Mutating an antibody against TonB

The target is the energy transducer TonB from Burkholderiales, possibly a single domain of it: MEEEGTVSLRFLVGADGKVIQSEVEKSSGFKRLDEAARAGLSKCAFKPATVDGKPEQGWASMKYTWRLE

The starting antibody Fv, numbered sequentially along each chain: VH: EVQLVESGGGVVQPGGSLRLSCAASGFTFFLNNMHWVRQAPGKGLEWVSVIQGIIGKPYYADSVKGRFSISRDDSKNSLYLQMNSLRTEDTALYYCAKMPLELESPNRESINRDAVWGQGTTVTVSS VL: QSVLTQPPSASGTPGQRVTISCSGSSSNIGIYRVNWYQQLPGTAPKLLIYSNNKRPSGVPDRFSGSKSGTSASLAISGLQSEDEADYYCAAGNRNQPFVFGGGTKLTVL

Predicted starting complex, target first:
Amino acid sequence: MEEEGTVSLRFLVGADGKVIQSEVEKSSGFKRLDEAARAGLSKCAFKPATVDGKPEQGWASMKYTWRLE
Amino acid sequence: EVQLVESGGGVVQPGGSLRLSCAASGFTFFLNNMHWVRQAPGKGLEWVSVIQGIIGKPYYADSVKGRFSISRDDSKNSLYLQMNSLRTEDTALYYCAKMPLELESPNRESINRDAVWGQGTTVTVSS
Amino acid sequence: QSVLTQPPSASGTPGQRVTISCSGSSSNIGIYRVNWYQQLPGTAPKLLIYSNNKRPSGVPDRFSGSKSGTSASLAISGLQSEDEADYYCAAGNRNQPFVFGGGTKLTVL
Repeated sequence: MEEEGTVSLRFLVGADGKVIQSEVEKSSGFKRLDEAARAGLSKCAFKPATVDGKPEQGWASMKYTWRLE
Repeated sequence: EVQLVESGGGVVQPGGSLRLSCAASGFTFFLNNMHWVRQAPGKGLEWVSVIQGIIGKPYYADSVKGRFSISRDDSKNSLYLQMNSLRTEDTALYYCAKMPLELESPNRESINRDAVWGQGTTVTVSS
Repeated sequence: QSVLTQPPSASGTPGQRVTISCSGSSSNIGIYRVNWYQQLPGTAPKLLIYSNNKRPSGVPDRFSGSKSGTSASLAISGLQSEDEADYYCAAGNRNQPFVFGGGTKLTVL
């Protein structure tokens, strides 16, 4: 039996592309999976927001789906 | 470029052991479920095992449960398959594969989400 | 034998439309998504269709997938000689999280 579901996350991404702050916006229904996704994806670098072509800090939304396939 | 390169195949006698490796590059390894799939000579594809991304929970086909152990080392971008108590029916080309990653990020460029397969490593179990 | 049943062979002539079926049950296709894989002679498999009907980047739109009830179908329109390959469906299963169909050898005449 596998746990599956979609977690919605919100990351504050710095101008350097690193995650400064993270939170679960909508649970997958499984708290352990929500926290694993939040913590794991927080380690990634993302393309920062830009204002007039210059990178700036900004919030980004993300959905991660837990599936085995 | 996304790549998966298998190694560690060889010829062993029944009852023997082998450890397969898969070196990954060009994608964010720890996020991805990683699979082993095998193909006996002249036969179809047979799924062997998967290990989940992030949490690392393993799953096995019934035909290999108790004999094979999948593992990953995210710091080395590497996937492993420890094969014990090998049988002649385990003779096959063993592929390492990743399937598409389900991640929606509409306001950022995506993490690489493509499926990819390695070239395979051959395991022969014979007397 | 696989719990996902495919015809062992299929054939067509260039320009034709061919379909390859994948028959399952409520334990697999009925509740899980279907992928299709192409295996050209002497090569590793390649993802052709995922999530029932989606094409990865680089796969021509003459390949399409569909799912109805406990069955899935791969359609190839405008058949070309390079489409000669083995084709596998795959899905999750209640007892095993991933299974392949038995495969279909497509011959282009």

All structures and binding effects here are computed estimates that only experiments could confirm.

Is arginine in place of H:Tyr59 a gain, a loss or neutral for binding? A large predicted gain. (H: and L: mark the antibody's heavy and light chains; unprefixed residues are TonB's.) In CDR-H2, the tyrosine rests against Glu2 and Leu68, while arginine only grazes Leu68. Elsewhere, H:His35 gains a hydrogen bond to the Glu69 backbone and L:Arg33 a salt bridge to Glu4, so the benefit may be indirect. This mutant becomes the template.

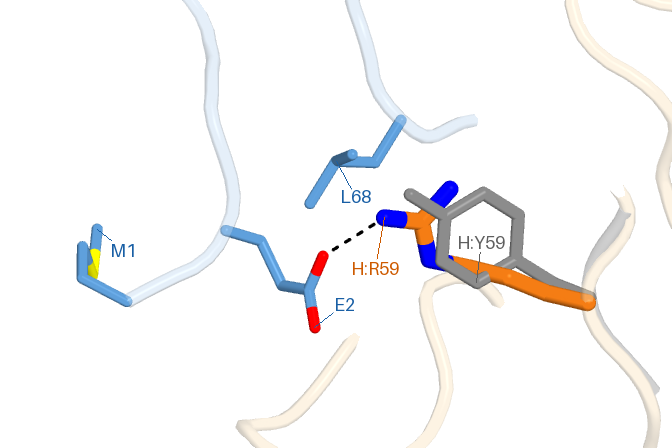
Arginine in place of H:Tyr59 near Met1, Glu2 and Leu68, with the old side chain gray, the new one orange and target residues blue. Only one of the repeated predictions is pictured each time, with dashes for its possible hydrogen bonds; the discussion ignores those that don't recur across predictions.

True or false: tyrosine in place of H:Lys57, with phenylalanine in place of L:Arg33, changes binding very little? False; predicted binding deteriorates sharply, and the mutant has no reliable pose. The CDR-H2 lysine has no steady contact, but the CDR-L1 arginine pairs with Glu4 and Glu69. Losing those salt bridges is a plausible cause, though neither mutation is tested alone.

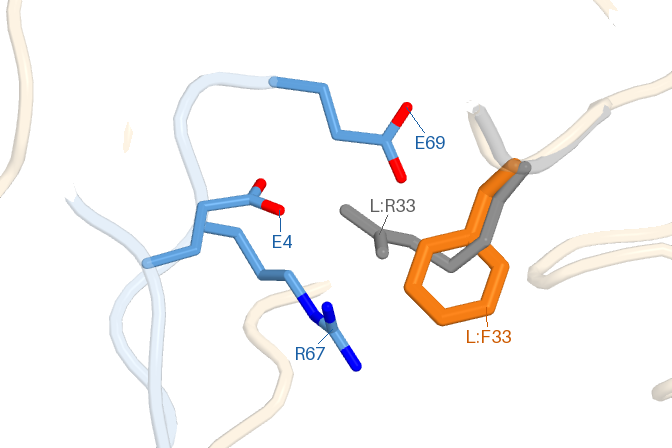
Phenylalanine in place of L:Arg33, laid onto the template's pose beside Glu4, Arg67 and Glu69.

Do phenylalanine in place of H:Leu31 and leucine in place of H:Ile55 make a stronger binder, a weaker one or no change? A much weaker binder, by prediction. In CDR-H1, phenylalanine keeps the Leu41 contact and the backbone bond to Tyr64, and adds Cys44. In CDR-H2, leucine keeps Trp66 and adds Ala36. However, H:Phe30 loses Cys44 and H:Leu103 loses Leu41, so the new shapes may displace their neighbors.

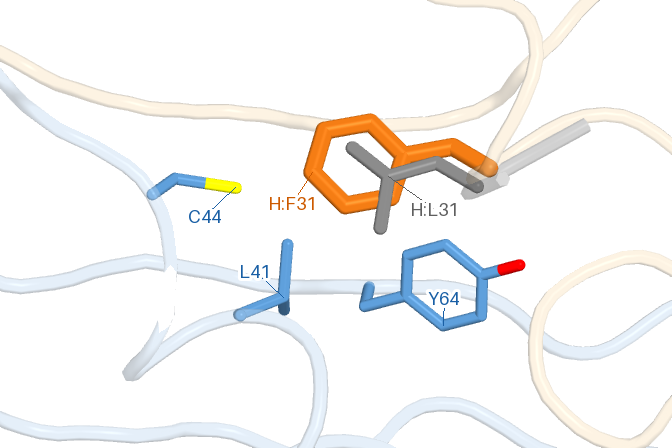
Phenylalanine in place of H:Leu31, with Leu41, Cys44 and Tyr64.

Gain, loss or neutral: phenylalanine in place of H:Leu101? A large predicted loss. This CDR-H3 leucine only brushes Tyr64, and the ring packs against it properly. Yet H:Ile54 loses its own Tyr64 contact and H:His35 its bond to Glu69, which suggests that the extra bulk disturbs the surrounding fit.

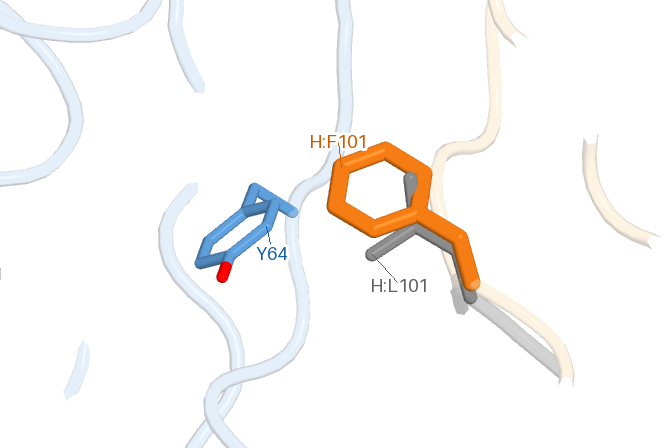
Phenylalanine in place of H:Leu101, beside Tyr64.

Is it true that aspartate in place of H:Gln52 makes little difference? No; predicted binding falls steeply, with no dependable pose. The CDR-H2 glutamine only skims Trp66, Arg67 and Leu68, so lost contacts explain little. A negative charge may be costly beside the greasy Trp66 and Leu68, near the target's acidic end.

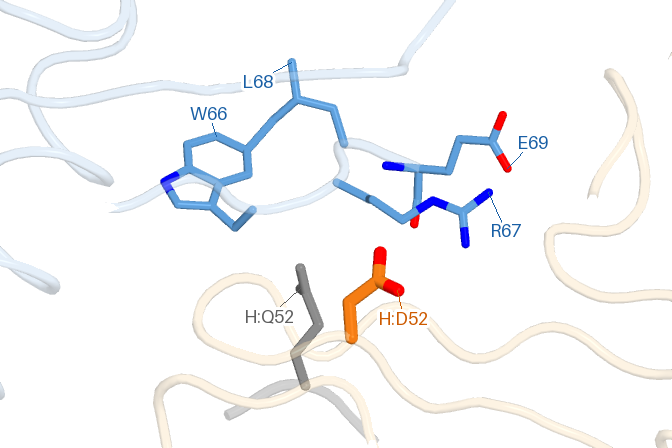
Aspartate in place of H:Gln52, with Trp66, Arg67, Leu68 and Glu69.

Stronger, weaker or unchanged: glutamate in place of H:Phe30, plus arginine in place of H:Glu104? Much weaker in the model. The CDR-H1 glutamate trades packing on the helix at Gly40 and Cys44 for a salt bridge to Lys43. The CDR-H3 arginine keeps the backbone bond to Lys63 but no longer packs against it, perhaps because like charges repel. Either mutation could be responsible.

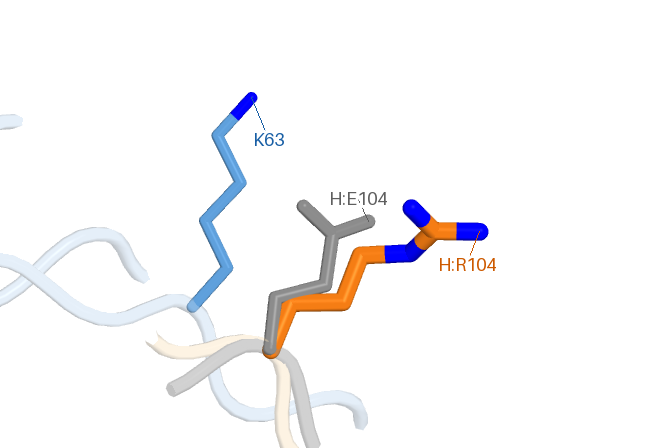
Arginine in place of H:Glu104, beside Lys63.

Do tyrosine in place of H:Met99 and serine in place of H:Pro106 count as a gain, a loss or neutral? A predicted gain. Both sit in CDR-H3. Tyrosine settles against Glu69, which methionine hardly reaches. Proline only grazes Ala60 and Ser61, whereas serine hydrogen-bonds to the Ser61 backbone through both its main chain and its side chain. Unlike proline, serine has a backbone NH to offer a strand. The credit cannot be divided, and both mutations join the template.

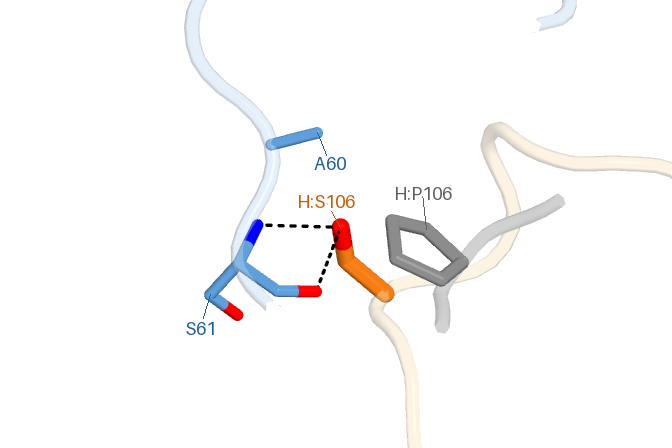
Serine in place of H:Pro106, with Ala60 and Ser61.

True or false: asparagine in place of H:Tyr99, with arginine in place of L:Pro97, leaves binding about the same? False; modelled binding deteriorates. The smaller asparagine scarcely reaches Glu69, and in CDR-L3 the arginine gives up proline's packing on Leu68 and Glu69 for a salt bridge to Glu3. H:Asn33 and H:His35 each lose a bond to the backbone there. The new charge pair apparently cannot offset a looser hold on the target's tail.

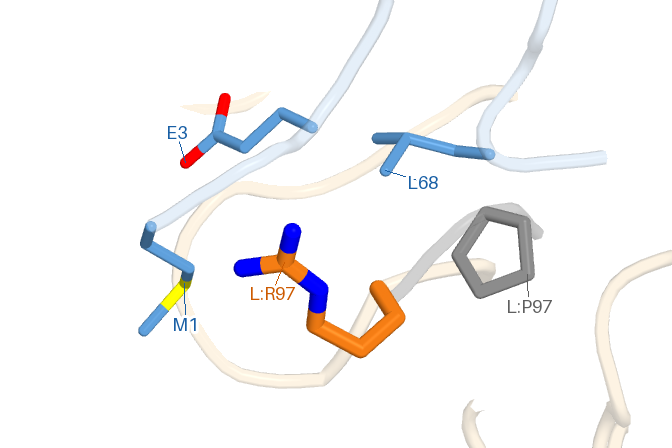
Arginine in place of L:Pro97 near Met1, Glu3 and Leu68, with the template laid onto the new pose.

Which bin suits leucine in place of H:Ile54 with glutamate in place of H:Tyr99: stronger, weaker or no change? Much weaker, as computed. The CDR-H2 leucine keeps Tyr64 but moves from Ala36 and Trp66 to Gly40 and Leu41. Glutamate makes no steady contact, possibly repelled by Glu69, where the tyrosine packs. H:Asn33 also loses its bonds to the backbone of Arg67, Leu68 and Glu69.

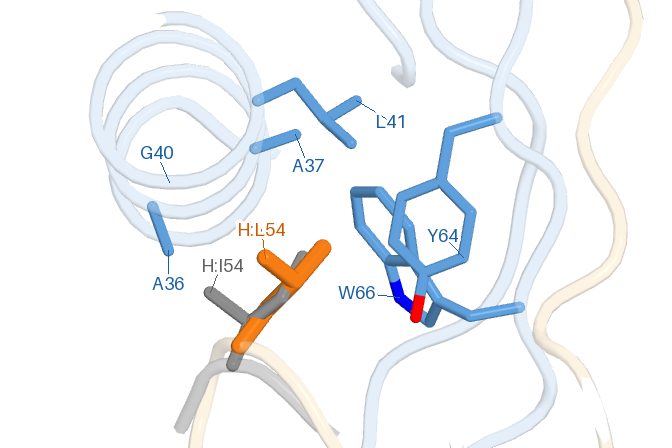
Leucine in place of H:Ile54, among Ala36, Ala37, Gly40, Leu41, Tyr64 and Trp66.

Is isoleucine in place of H:Arg108, with alanine in place of L:Pro97, a gain, a loss or neutral? A large loss is predicted. The CDR-H3 arginine bonds to the backbone of Lys47 and Trp59 and lies against Ala49, Gly58 and Ala60. Isoleucine turns instead to Cys44, Phe46 and Met62, suggesting a rearranged loop. Alanine keeps only a faint touch on Leu68, and H:Asn33 and H:His35 again lose tail bonds.

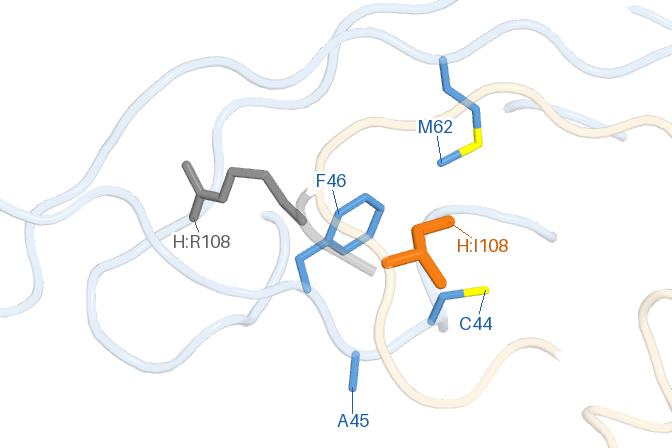
Isoleucine in place of H:Arg108 near Cys44, Ala45, Phe46 and Met62, with the template laid onto the new pose.

True or false: alanine in place of H:Gly53 and methionine in place of H:Ile54 hardly affect binding? False; predicted binding improves. Alanine lightly touches Tyr64 as well as Trp66, which glycine already grazes. Methionine retains Ala36, Tyr64 and Trp66 and adds Ala37, while H:Ile55 gains Ala36 and H:Gln52 shifts from Leu68 to Trp66. A flexible, unbranched side chain may fit well between helix and strand, though alanine could contribute too. Both enter the template.

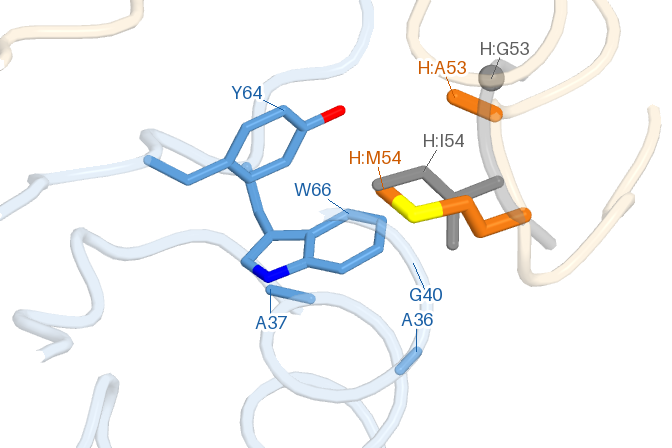
Alanine in place of H:Gly53 and methionine in place of H:Ile54, with Ala36, Ala37, Gly40, Tyr64 and Trp66.

Does glutamate in place of H:Phe30, paired with alanine in place of L:Pro97, make a stronger, weaker or unchanged binder? A far weaker one, in the prediction. Glutamate gives up the ring's packing on Gly40 and this time merely brushes Lys43. Alanine loses proline's hold on Leu68 and Glu69. Both mutations remove nonpolar surface, and both have appeared in earlier losing pairs, but neither is isolated.

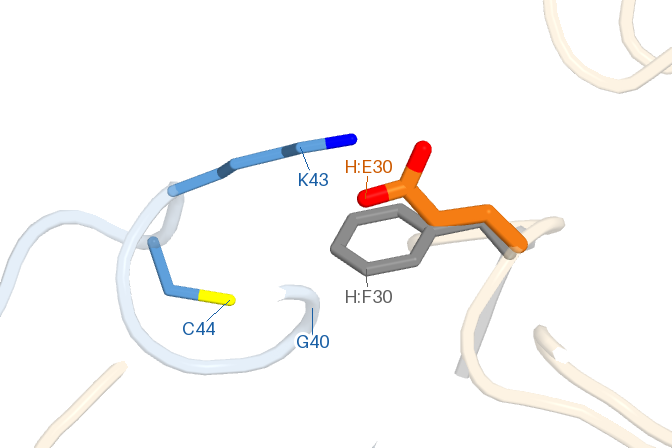
Glutamate in place of H:Phe30, with Gly40, Lys43 and Cys44.

Gain, loss or neutral: aspartate in place of H:Asn33, plus valine in place of H:Ile55? A large computed loss. The CDR-H1 asparagine bonds to the backbone of Arg67, Leu68 and Glu69. Aspartate, similar in shape but lacking the amide donor, keeps none of those bonds. The shorter valine holds Trp66 but lets go of Arg32, Leu33 and Ala36, so contacts thin at both tail and helix.

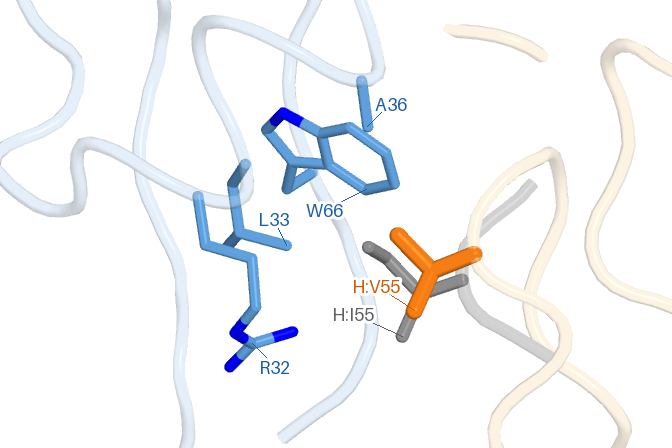
Valine in place of H:Ile55, with Arg32, Leu33, Ala36 and Trp66.

Is it true that phenylalanine in place of H:Tyr99 changes binding very little? No; binding is predicted to deteriorate. Without the hydroxyl, the ring hardly meets Glu69. L:Pro97 also loses Glu69, and H:Asn33 and H:Arg59 lose their contacts with Leu68. The hydroxyl seems to help seat the tail, although it shows no hydrogen bond to the target in the template.

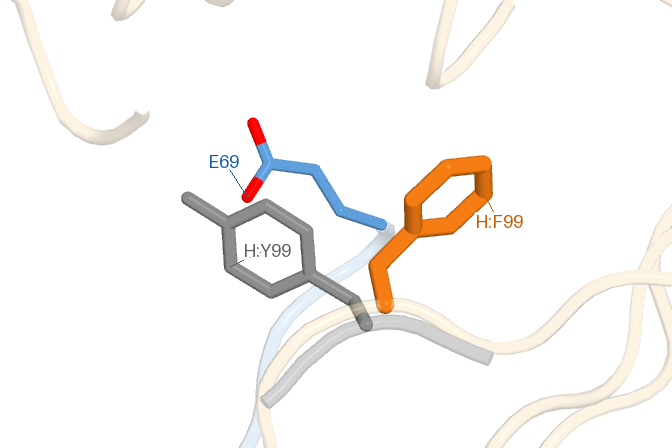
Phenylalanine in place of H:Tyr99, beside Glu69.

Stronger, weaker or no change: isoleucine in place of H:Asn33, with proline in place of H:Glu102? Much weaker, by prediction. Isoleucine's side chain cannot form asparagine's hydrogen bonds and finds no steady contact. In CDR-H3, proline keeps the backbone bond to Thr65 and adds packing on Tyr64. It removes a like-charge approach to Glu69, but also the salt bridge to Arg67. The lost polar contacts probably outweigh the benefits.

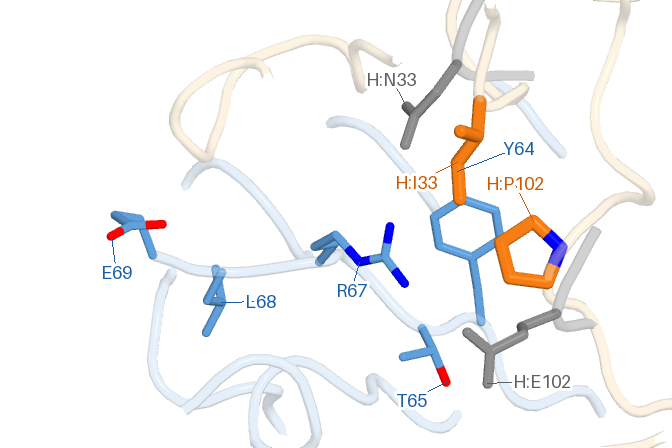
Isoleucine in place of H:Asn33 and proline in place of H:Glu102, with Tyr64, Thr65, Arg67, Leu68 and Glu69.

Is leucine in place of H:Arg59 a gain, a loss or neutral? Neutral, as predicted. In this template the arginine forms a salt bridge with Glu2 and packs on Leu68. Leucine only grazes Leu68, though H:Gln52 picks up that contact. The salt bridge thus seems dispensable, and the earlier gain here may owe more to removing tyrosine than to adding charge. The arginine stays.

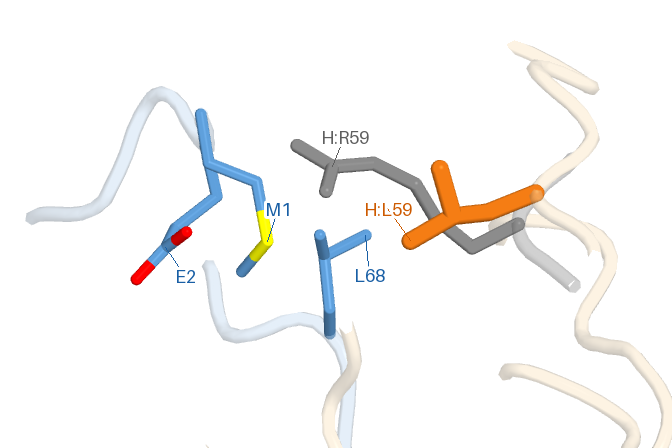
Leucine in place of H:Arg59, with Met1, Glu2 and Leu68.

The best design carries H:Ala53, H:Met54, H:Arg59, H:Tyr99 and H:Ser106. It has a confidently modelled interface and is predicted to bind far better than the start.

Its sequence is: VH: EVQLVESGGGVVQPGGSLRLSCAASGFTFFLNNMHWVRQAPGKGLEWVSVIQAMIGKPRYADSVKGRFSISRDDSKNSLYLQMNSLRTEDTALYYCAKYPLELESSNRESINRDAVWGQGTTVTVSS VL: QSVLTQPPSASGTPGQRVTISCSGSSSNIGIYRVNWYQQLPGTAPKLLIYSNNKRPSGVPDRFSGSKSGTSASLAISGLQSEDEADYYCAAGNRNQPFVFGGGTKLTVL

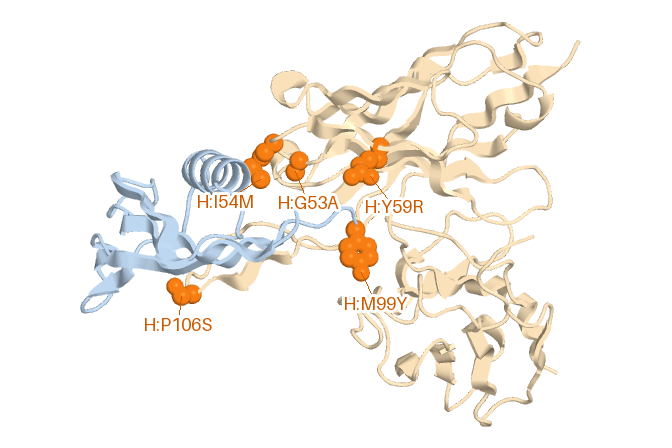
The final complex, with TonB pale blue, the antibody pale orange and side chains that differ from the start as orange spheres.

The predictions favor a binder that holds three parts of TonB. At the tail, Arg67 to Glu69, they favor hydrogen-bonding side chains at H:Asn33 and H:His35, packing from H:Tyr99 and L:Pro97, and complementary charges at L:Arg33 and H:Glu102. Along the strand from Ser61 to Thr65, they favor backbone pairing through H:Glu102, H:Glu104 and H:Ser106. Across the helix from Ala36 to Leu41 and the neighboring Tyr64 and Trp66, they favor well-fitted hydrophobic side chains: H:Phe30, H:Leu31, H:Met54, H:Ile55 and H:Leu103.

They disfavor aspartate at H:Gln52, an aromatic ring at H:Leu101 and removing the hydroxyl of H:Tyr99. Paired mutations add less certain warnings against acids at H:Phe30, H:Asn33 or H:Tyr99, against replacing L:Pro97, and against trading close packing for a peripheral salt bridge.